The surface this binder covers, on a GFA family protein from Alphaproteobacteria, takes in several strands, short helical stretches and the loops beside them. The binder is an 88-residue helical miniprotein whose tail reaches across to the strands.

Target sequence: MTAEQTEPRYWSGGCQCGAVRYKVEGPLDEVSVCYCRMCQKATGGAFGLFVKVAYDKITWTRGERKRFDSSNVGKRGFCEDCGTPLTWEFEHWLDVTVASFDEAAKIEPVVQMAMPMQFPWLWRLDAIDVRSDNADPEYANYLASVVSYQHPDHDTDSWTPKDAKP

Starting binder: SEEIEAFARLAVEQLLEMGFSFEDLMEGARYMIDKWGNDELEEELEELEEFLEESDDYEELKERFIDLYEMITQAIYDKGNKEVMRIK

Co-folded model of the target and the binder:
């Protein structure tokens, strides 16, 4: 059996604003969690969550990511318009952020890295006090008024914030 | 090994530079030992906890936490997670 006999499954994704998009040829490789400090800063959270991707398995289908040198061994790609982190790029492969995939809910990690670098409190999140947001009619009205400008979780022929519902 | 010690040192030094206390590091260590540790590590944790209560020698505390984190890293590695020292 060769790839010429079947069309591969593709996993699309991109940044929040829709300016940068990609597709990754499946099946997806290793999915990992990394707790190191560089990942914390790059993603703005307690860890980074990535799919390992060979360079010949990703195609940039809209726009171009901007990159900065994260360390002596890797660059990080992101959308310069909205800031969405997209990649960590090593010499031999790149990692693509799980959360930037359109079907992120179907992508689960199978390995953890740098666990000793975790925020010590991270495992206690379920014990942190839950703020009571008893319904205030004014707050409920605020929530109902919120309009997201994010790109939908699928490919589009073109996109601007005007395409989102006002 | 040298690699595991270097990684543990990086982890502890980074956490301290971020402003976490030794008590915070103790809490993180306890969590990891509960998941991937063993009786020897639990004894090491208890000894370090006692030392932390009795000493304010920052450099000695730092080195002892590095030693504990090295042992934890080794334990995770030995349980099959060969990726414990990878960073991105």
């Amino acid at each position: 059996m060769t790839a010429e006999q079947t069309e591969p499954r593709y996993w699309s994704g991109g940044c929040q604003c829709g300016a940068v998009r990609y597709k990754v040829e499946g099946p997806l490789d290793e999915v990992s969690v990394c707790y190191c400090r560089m990942c914390q800063k790059a993603t703005g959270g307690a860890f980074g969550l990535f799919v390992k991707v060979a360079y010949d398995k990703i195609t940039w289908t809209r726009g171009e990511r901007k990159r900065f040198d994260s360390s002596n061994v890797g660059k990080r790609g992101f959308c310069e318009d909205c800031g969405t982190p997209l990649t960590w790029e090593f010499e031999h492969w790149l990692d693509v952020t799980v959360a930037s995939f359109d079907e992120a809910a179907k992508i689960e990690p199978v390995v953890q890295m740098a666990m000793p670098m975790q925020f010590p409190w991270l495992w206690r999140l379920d014990a942190i006090d839950v703020r009571s947001d008893n319904a205030d009619p004014e707050y409920a009205n605020y929530l109902a008024s919120v309009v997201s400008y994010q790109h939908p979780d699928h490919d589009t022929d073109s996109w601007t914030p005007k395409d989102a519902k006002p | 090994s040298e690699e595991i010690e270097a990684f543990a040192r990086l982890a502890v030094e980074q956490l301290l530079e971020m402003g976490f206390s030794f008590e915070d590091l103790m809490e993180g260590a306890r969590y990891m030992i509960d998941k991937w540790g063993n009786d020897e590590l639990e004894e090491e944790l208890e000894e370090l906890e006692e030392f932390l209560e009795e000493s304010d020698d920052y450099e000695e505390l730092k080195e002892r936490f590095i030693d504990l984190y090295e042992m934890i890293t080794q334990a995770i590695y030995d349980k099959g997670n060969k990726e414990v020292m990878r960073i991105k």

All structures and outcomes here are computed predictions, plausible but unverified by experiment.

Problem. Consider L10->Y with R86->G in the binder. Are they worth making?

Solution. Not for binding, where no change is expected. In the first helix, Y10 rests on target M117 as leucine did. In the tail, G86 trades contact with target M113 for a backbone hydrogen bond to target A114, while binder N81 loses its bond to target Q112. Gains and losses may cancel, and the starting design stays.

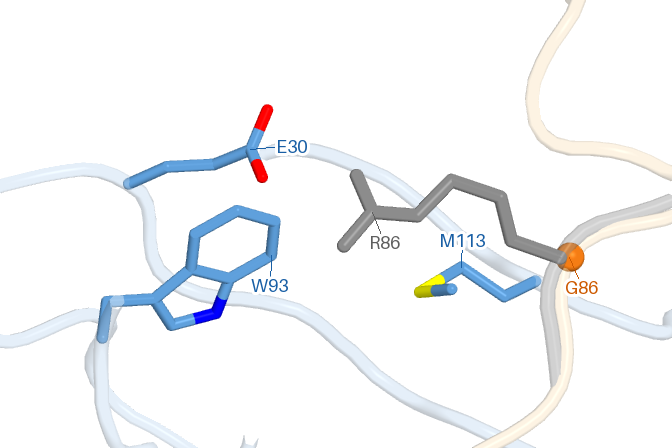
R86->G near target E30, W93 and M113, with the old side chain gray, the new residue orange and target residues blue. Each close-up shows one of several predicted models, with close polar atoms joined by dashes; the text follows the consensus of the predictions, so the two can differ.

Problem. Do A11->F and K88->R leave affinity intact?

Solution. No, predicted affinity drops. At the tail's tip, R88 preserves lysine's salt bridge to target D95. F11 still touches target P116 and M117, but binder F7, a helical turn away, loses both, along with target A114. The added ring may crowd out its neighbor. Neither substitution is kept.

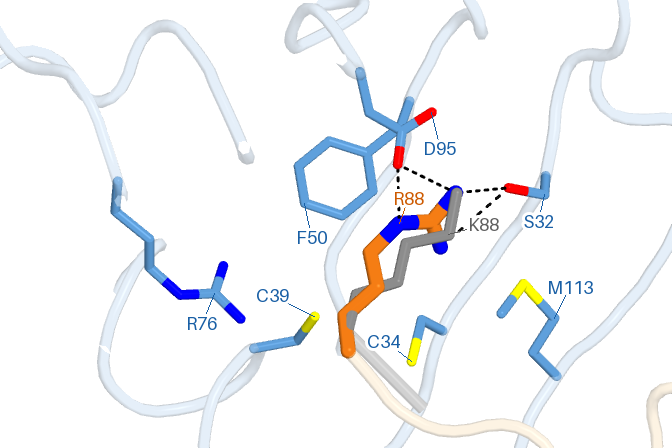
K88->R among target S32, F50, R76 and D95.

Problem. Are L15->R, D24->H and K88->I bad news for binding?

Solution. Yes, predicted binding suffers badly, and the candidate is dropped. It cannot be placed reliably on the target, so only the old contacts offer clues. Binder L15 and D24 lay by target P120, while K88 ran along target F50 and W88 and paired with target D95. Isoleucine cannot supply that charge, which may be part of the cost.

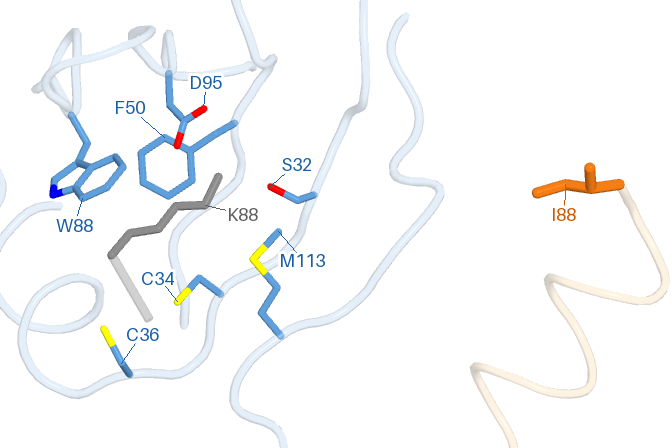
K88->I laid onto the earlier design's pose, with target F50, W88 and D95.

Problem. Judge the candidate with L10->F, E83->F and V84->L: does binding drop?

Solution. No, it is predicted to hold steady. F10 keeps target M117, and in the tail F83 reaches target M113 as well as V111. L84 retains the hydrogen bond to target A114, which uses only backbone atoms. The extra hydrophobic bulk seems to add little, and the starting design stands.

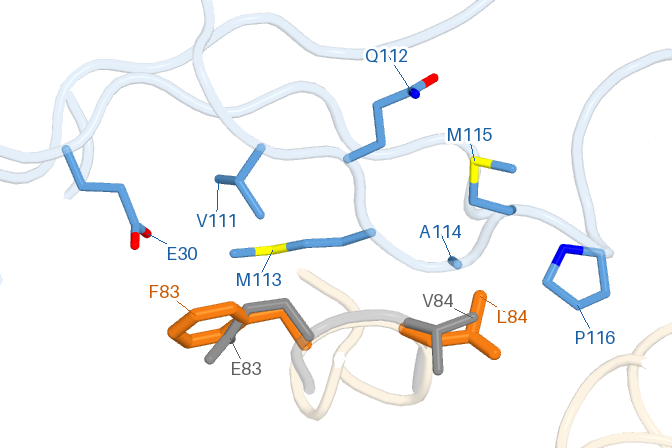
V84->L and E83->F beside target V111, M113, A114 and M115.

Problem. Would F20->R with E83->Y be worthwhile?

Solution. Probably not; binding is predicted to fall, so both are set aside. The new arrangement is too uncertain to read. Previously, binder E83 touched target V111, and F20, in the loop after the first helix, lay against target F119, P120 and W121. A charged arginine may suit those nonpolar rings poorly.

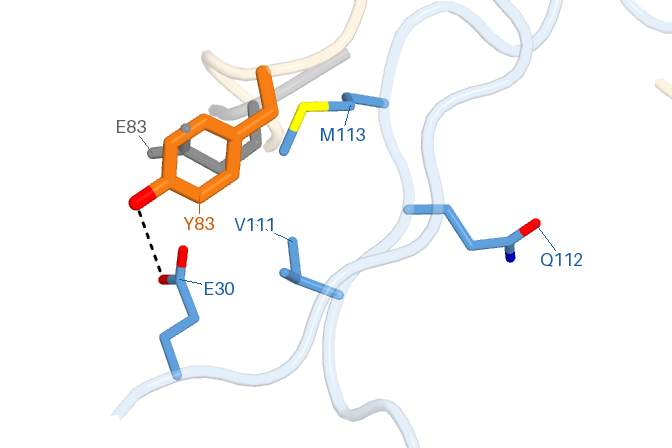
E83->Y near target V111, Q112 and M113.

Problem. Is affinity unchanged by F7->M and L15->H?

Solution. No, predicted affinity increases, making this the best design so far. M7 covers target A114, P116 and M117, as phenylalanine did. Further along the first helix, where leucine only grazed the surface, H15 settles against target M117 and P120 and hydrogen-bonds to the backbone of target Q118. A ring that both packs and bonds plausibly helps, though the two substitutions cannot be separated.

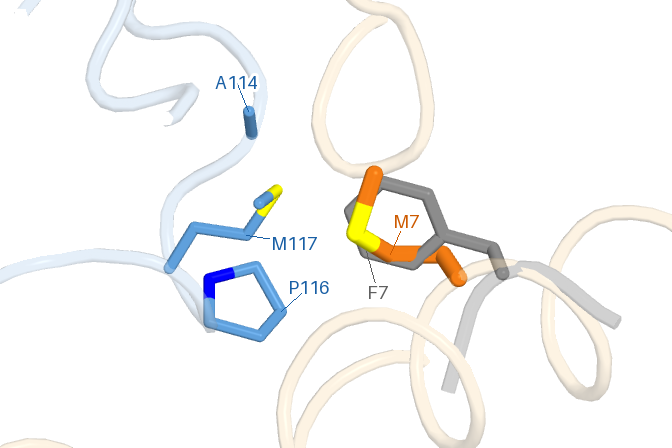
F7->M against target A114, P116 and M117.

Problem. Do E27->K, E83->A and V84->F spell trouble?

Solution. Yes, modelled binding suffers, and none is retained. In the second helix, E27 formed a salt bridge with target R124; lysine puts like charges together instead. In the tail, A83 loses steady contact with target V111, and F84 with target A114 and M115. Either region could account for the decline.

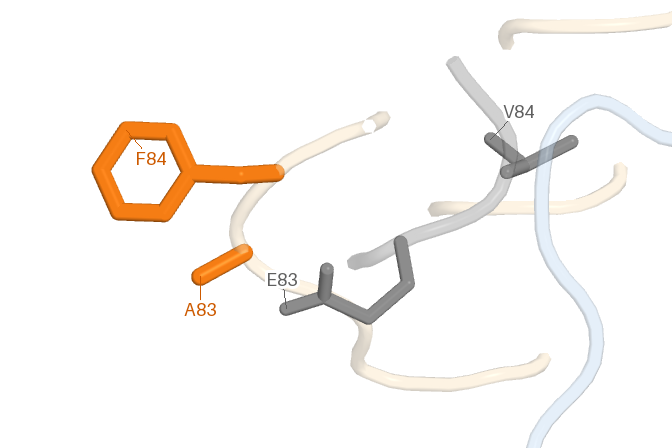
V84->F and E83->A, with the old binder laid onto the new pose and no target residue close enough to draw.

Problem. Weigh M7->F, G28->H and F65->Y together: does binding fall?

Solution. No, it is predicted to climb, and all three carry forward. In the second helix, G28 hardly reached the target. H28 meets target P116, Q118 and P120 and hydrogen-bonds to that glutamine, plausibly filling unused space. F7 keeps methionine's partners, and position 65, in the fourth helix, makes no lasting target contact before or after.

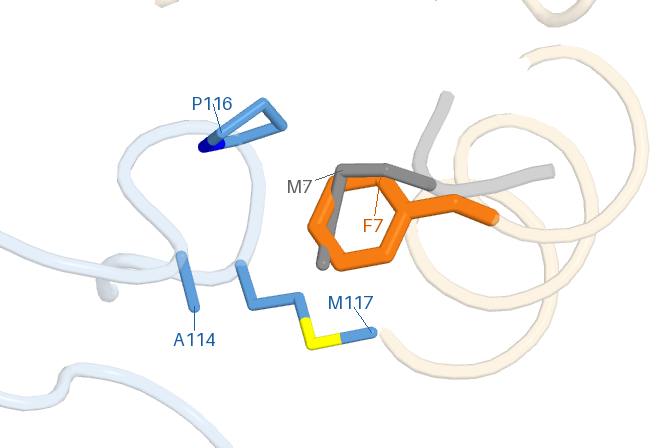
M7->F beside target A114, P116 and M117.

Problem. Is there anything to gain from Q14->H, M32->V and I87->W?

Solution. Probably not; predicted binding falls sharply, and the candidate, which has no dependable pose, is discarded. Binder Q14 only skimmed the surface, but M32, in the second helix, lay on target M115 and P116, and the tail's I87 on target C36, M38 and M117. Valine may be too short, or tryptophan too bulky.

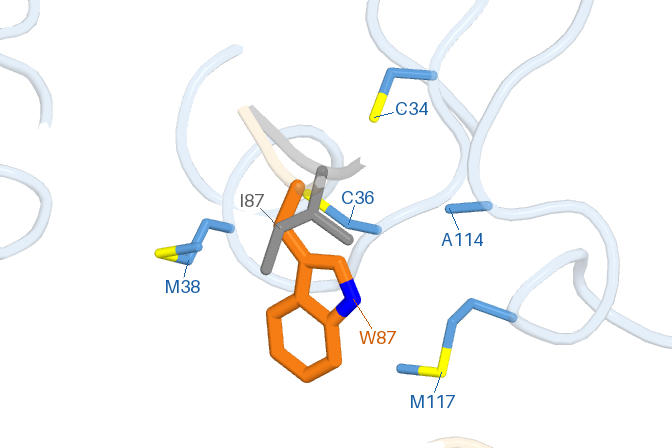
I87->W near target C36, M38 and M117.

Problem. Does affinity survive L10->Y, D24->E and K88->E intact?

Solution. No, computed affinity drops, so the best design so far stands. Y10 stays on target M117, and position 24 still only brushes target P120. E88, however, leaves target F50 and D95 for a salt bridge with target R76 and hydrogen bonds to target S70, S71 and W88. The target's aspartate probably repels it, and the new bonds apparently fail to compensate.

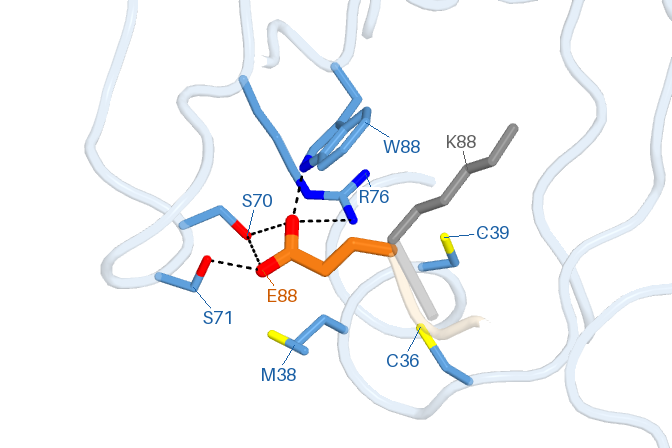
K88->E among target S70, S71, R76 and W88.

Problem. Frankly, are Q14->W and Y69->E bad for binding?

Solution. Yes, binding is expected to weaken, and both are left behind. W14 leans on target R37 and M117, which glutamine scarcely reached. In the fourth helix, E69 still meets target P116, but offers a charge where an aromatic ring lay against the proline. That mismatch may outweigh the added packing.

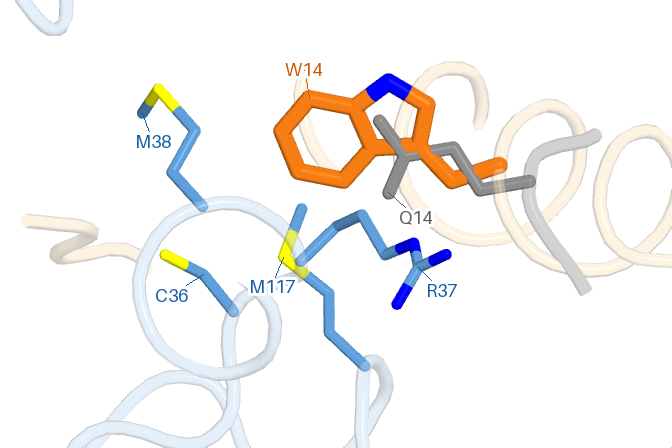
Q14->W beside target R37 and M117.

Problem. Assess L25->Y, Y31->F and K88->Y: does binding decline?

Solution. Yes, predicted binding drops steeply, and none is adopted. In the second helix, Y25 finds no stable partner, while F31 keeps target W123 and adds target M115. Y88 preserves much of lysine's packing and hydrogen-bonds to target D95, but the salt bridge is gone. That may contribute, though the contacts do not explain so large a loss.

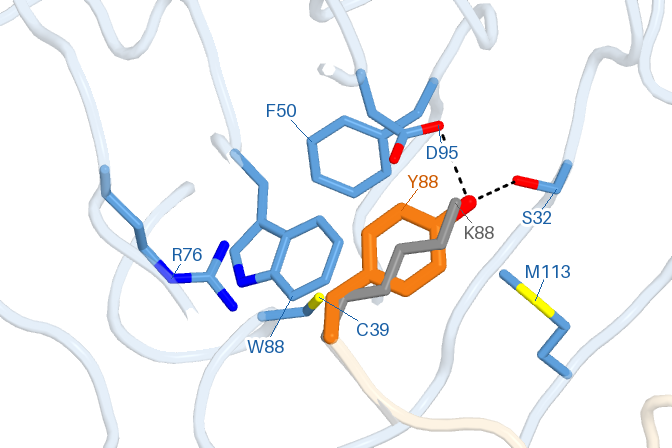
K88->Y among target S32, F50, W88 and D95.

Problem. Are H15->L and K88->V worth adopting?

Solution. Probably not; weaker binding is predicted, so both are dropped. L15 still touches target P120 but cannot make histidine's hydrogen bond to the backbone of target P116. V88 stays against target C34, F50 and W88 but loses target S32 and D95. Nonpolar contact alone seems a poor substitute at one or both sites.

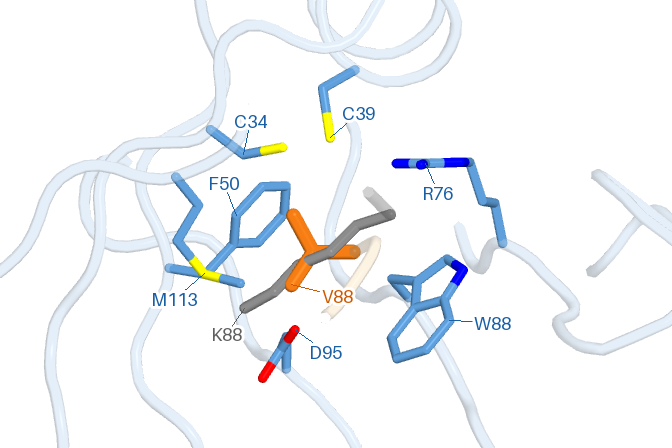
K88->V near target C34, F50, W88 and D95.

Problem. Do A11->I and E83->D preserve affinity?

Solution. No, predicted affinity falls, and neither stays. I11 keeps alanine's partners, yet binder Y69 and I76 lose target P116 and M115 respectively, perhaps displaced by its bulk. D83 still touches target V111 but sits near target E30, where like charges may repel.

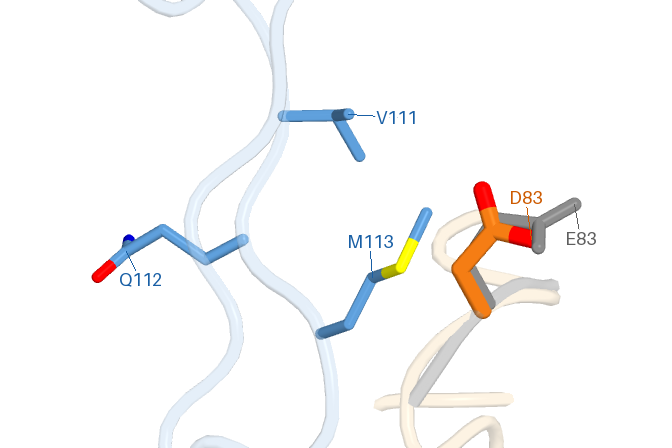
E83->D beside target V111, Q112 and M113.

Problem. Is F7->M with F20->V bad news?

Solution. No, good news: predicted binding rises, and both are kept. M7 again holds target A114, P116 and M117. The smaller V20 keeps target P120 while giving up target F119 and W121, and binder T73 gains contact with target P116. These contacts do not clearly explain the improvement.

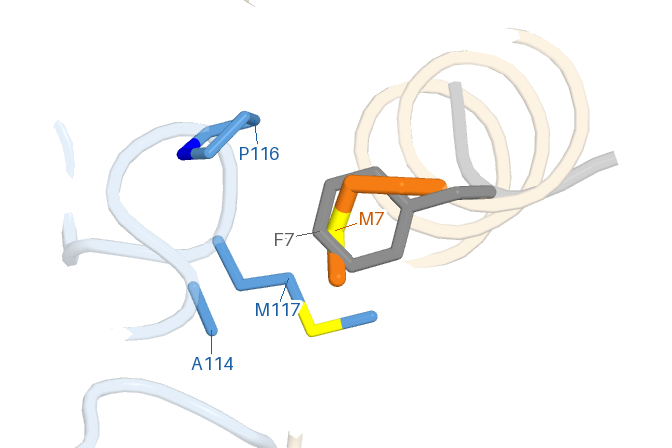
F7->M next to target A114, P116 and M117.

This candidate is the best overall, with a confidently modelled interface and far better predicted binding than the start. It carries F7->M, L15->H, F20->V, G28->H and F65->Y.

Final binder: SEEIEAMARLAVEQHLEMGVSFEDLMEHARYMIDKWGNDELEEELEELEEFLEESDDYEELKERYIDLYEMITQAIYDKGNKEVMRIK

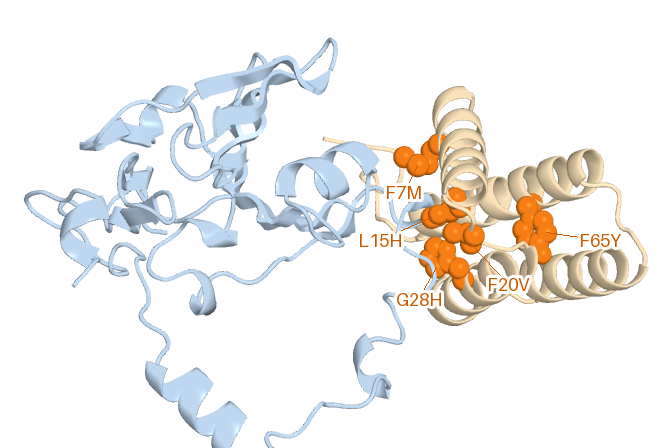
The final complex, with the target pale blue, the binder pale orange and side chains that differ from the start as orange spheres.

What does this target want? Substitutions always came in groups, so each lesson is an inference. The predictions favor hydrophobic cover over target A114 through M117, supplied by binder M7, L10, A11, M32, Y69 and I76. They favor histidines at binder positions 15 and 28, which pack around target P120 while making hydrogen bonds nearby, and valine suffices at position 20. In the tail, they favor V84 bonding through its backbone to target A114, and K88 laying its chain along target F50 and W88 with its charge at target D95.

Every candidate that replaces that lysine is predicted to bind less well. The predictions also argue against bulk at binder position 11, charge at 20 or 69, large rings at 84 or 87, and like charges facing target R124 or E30.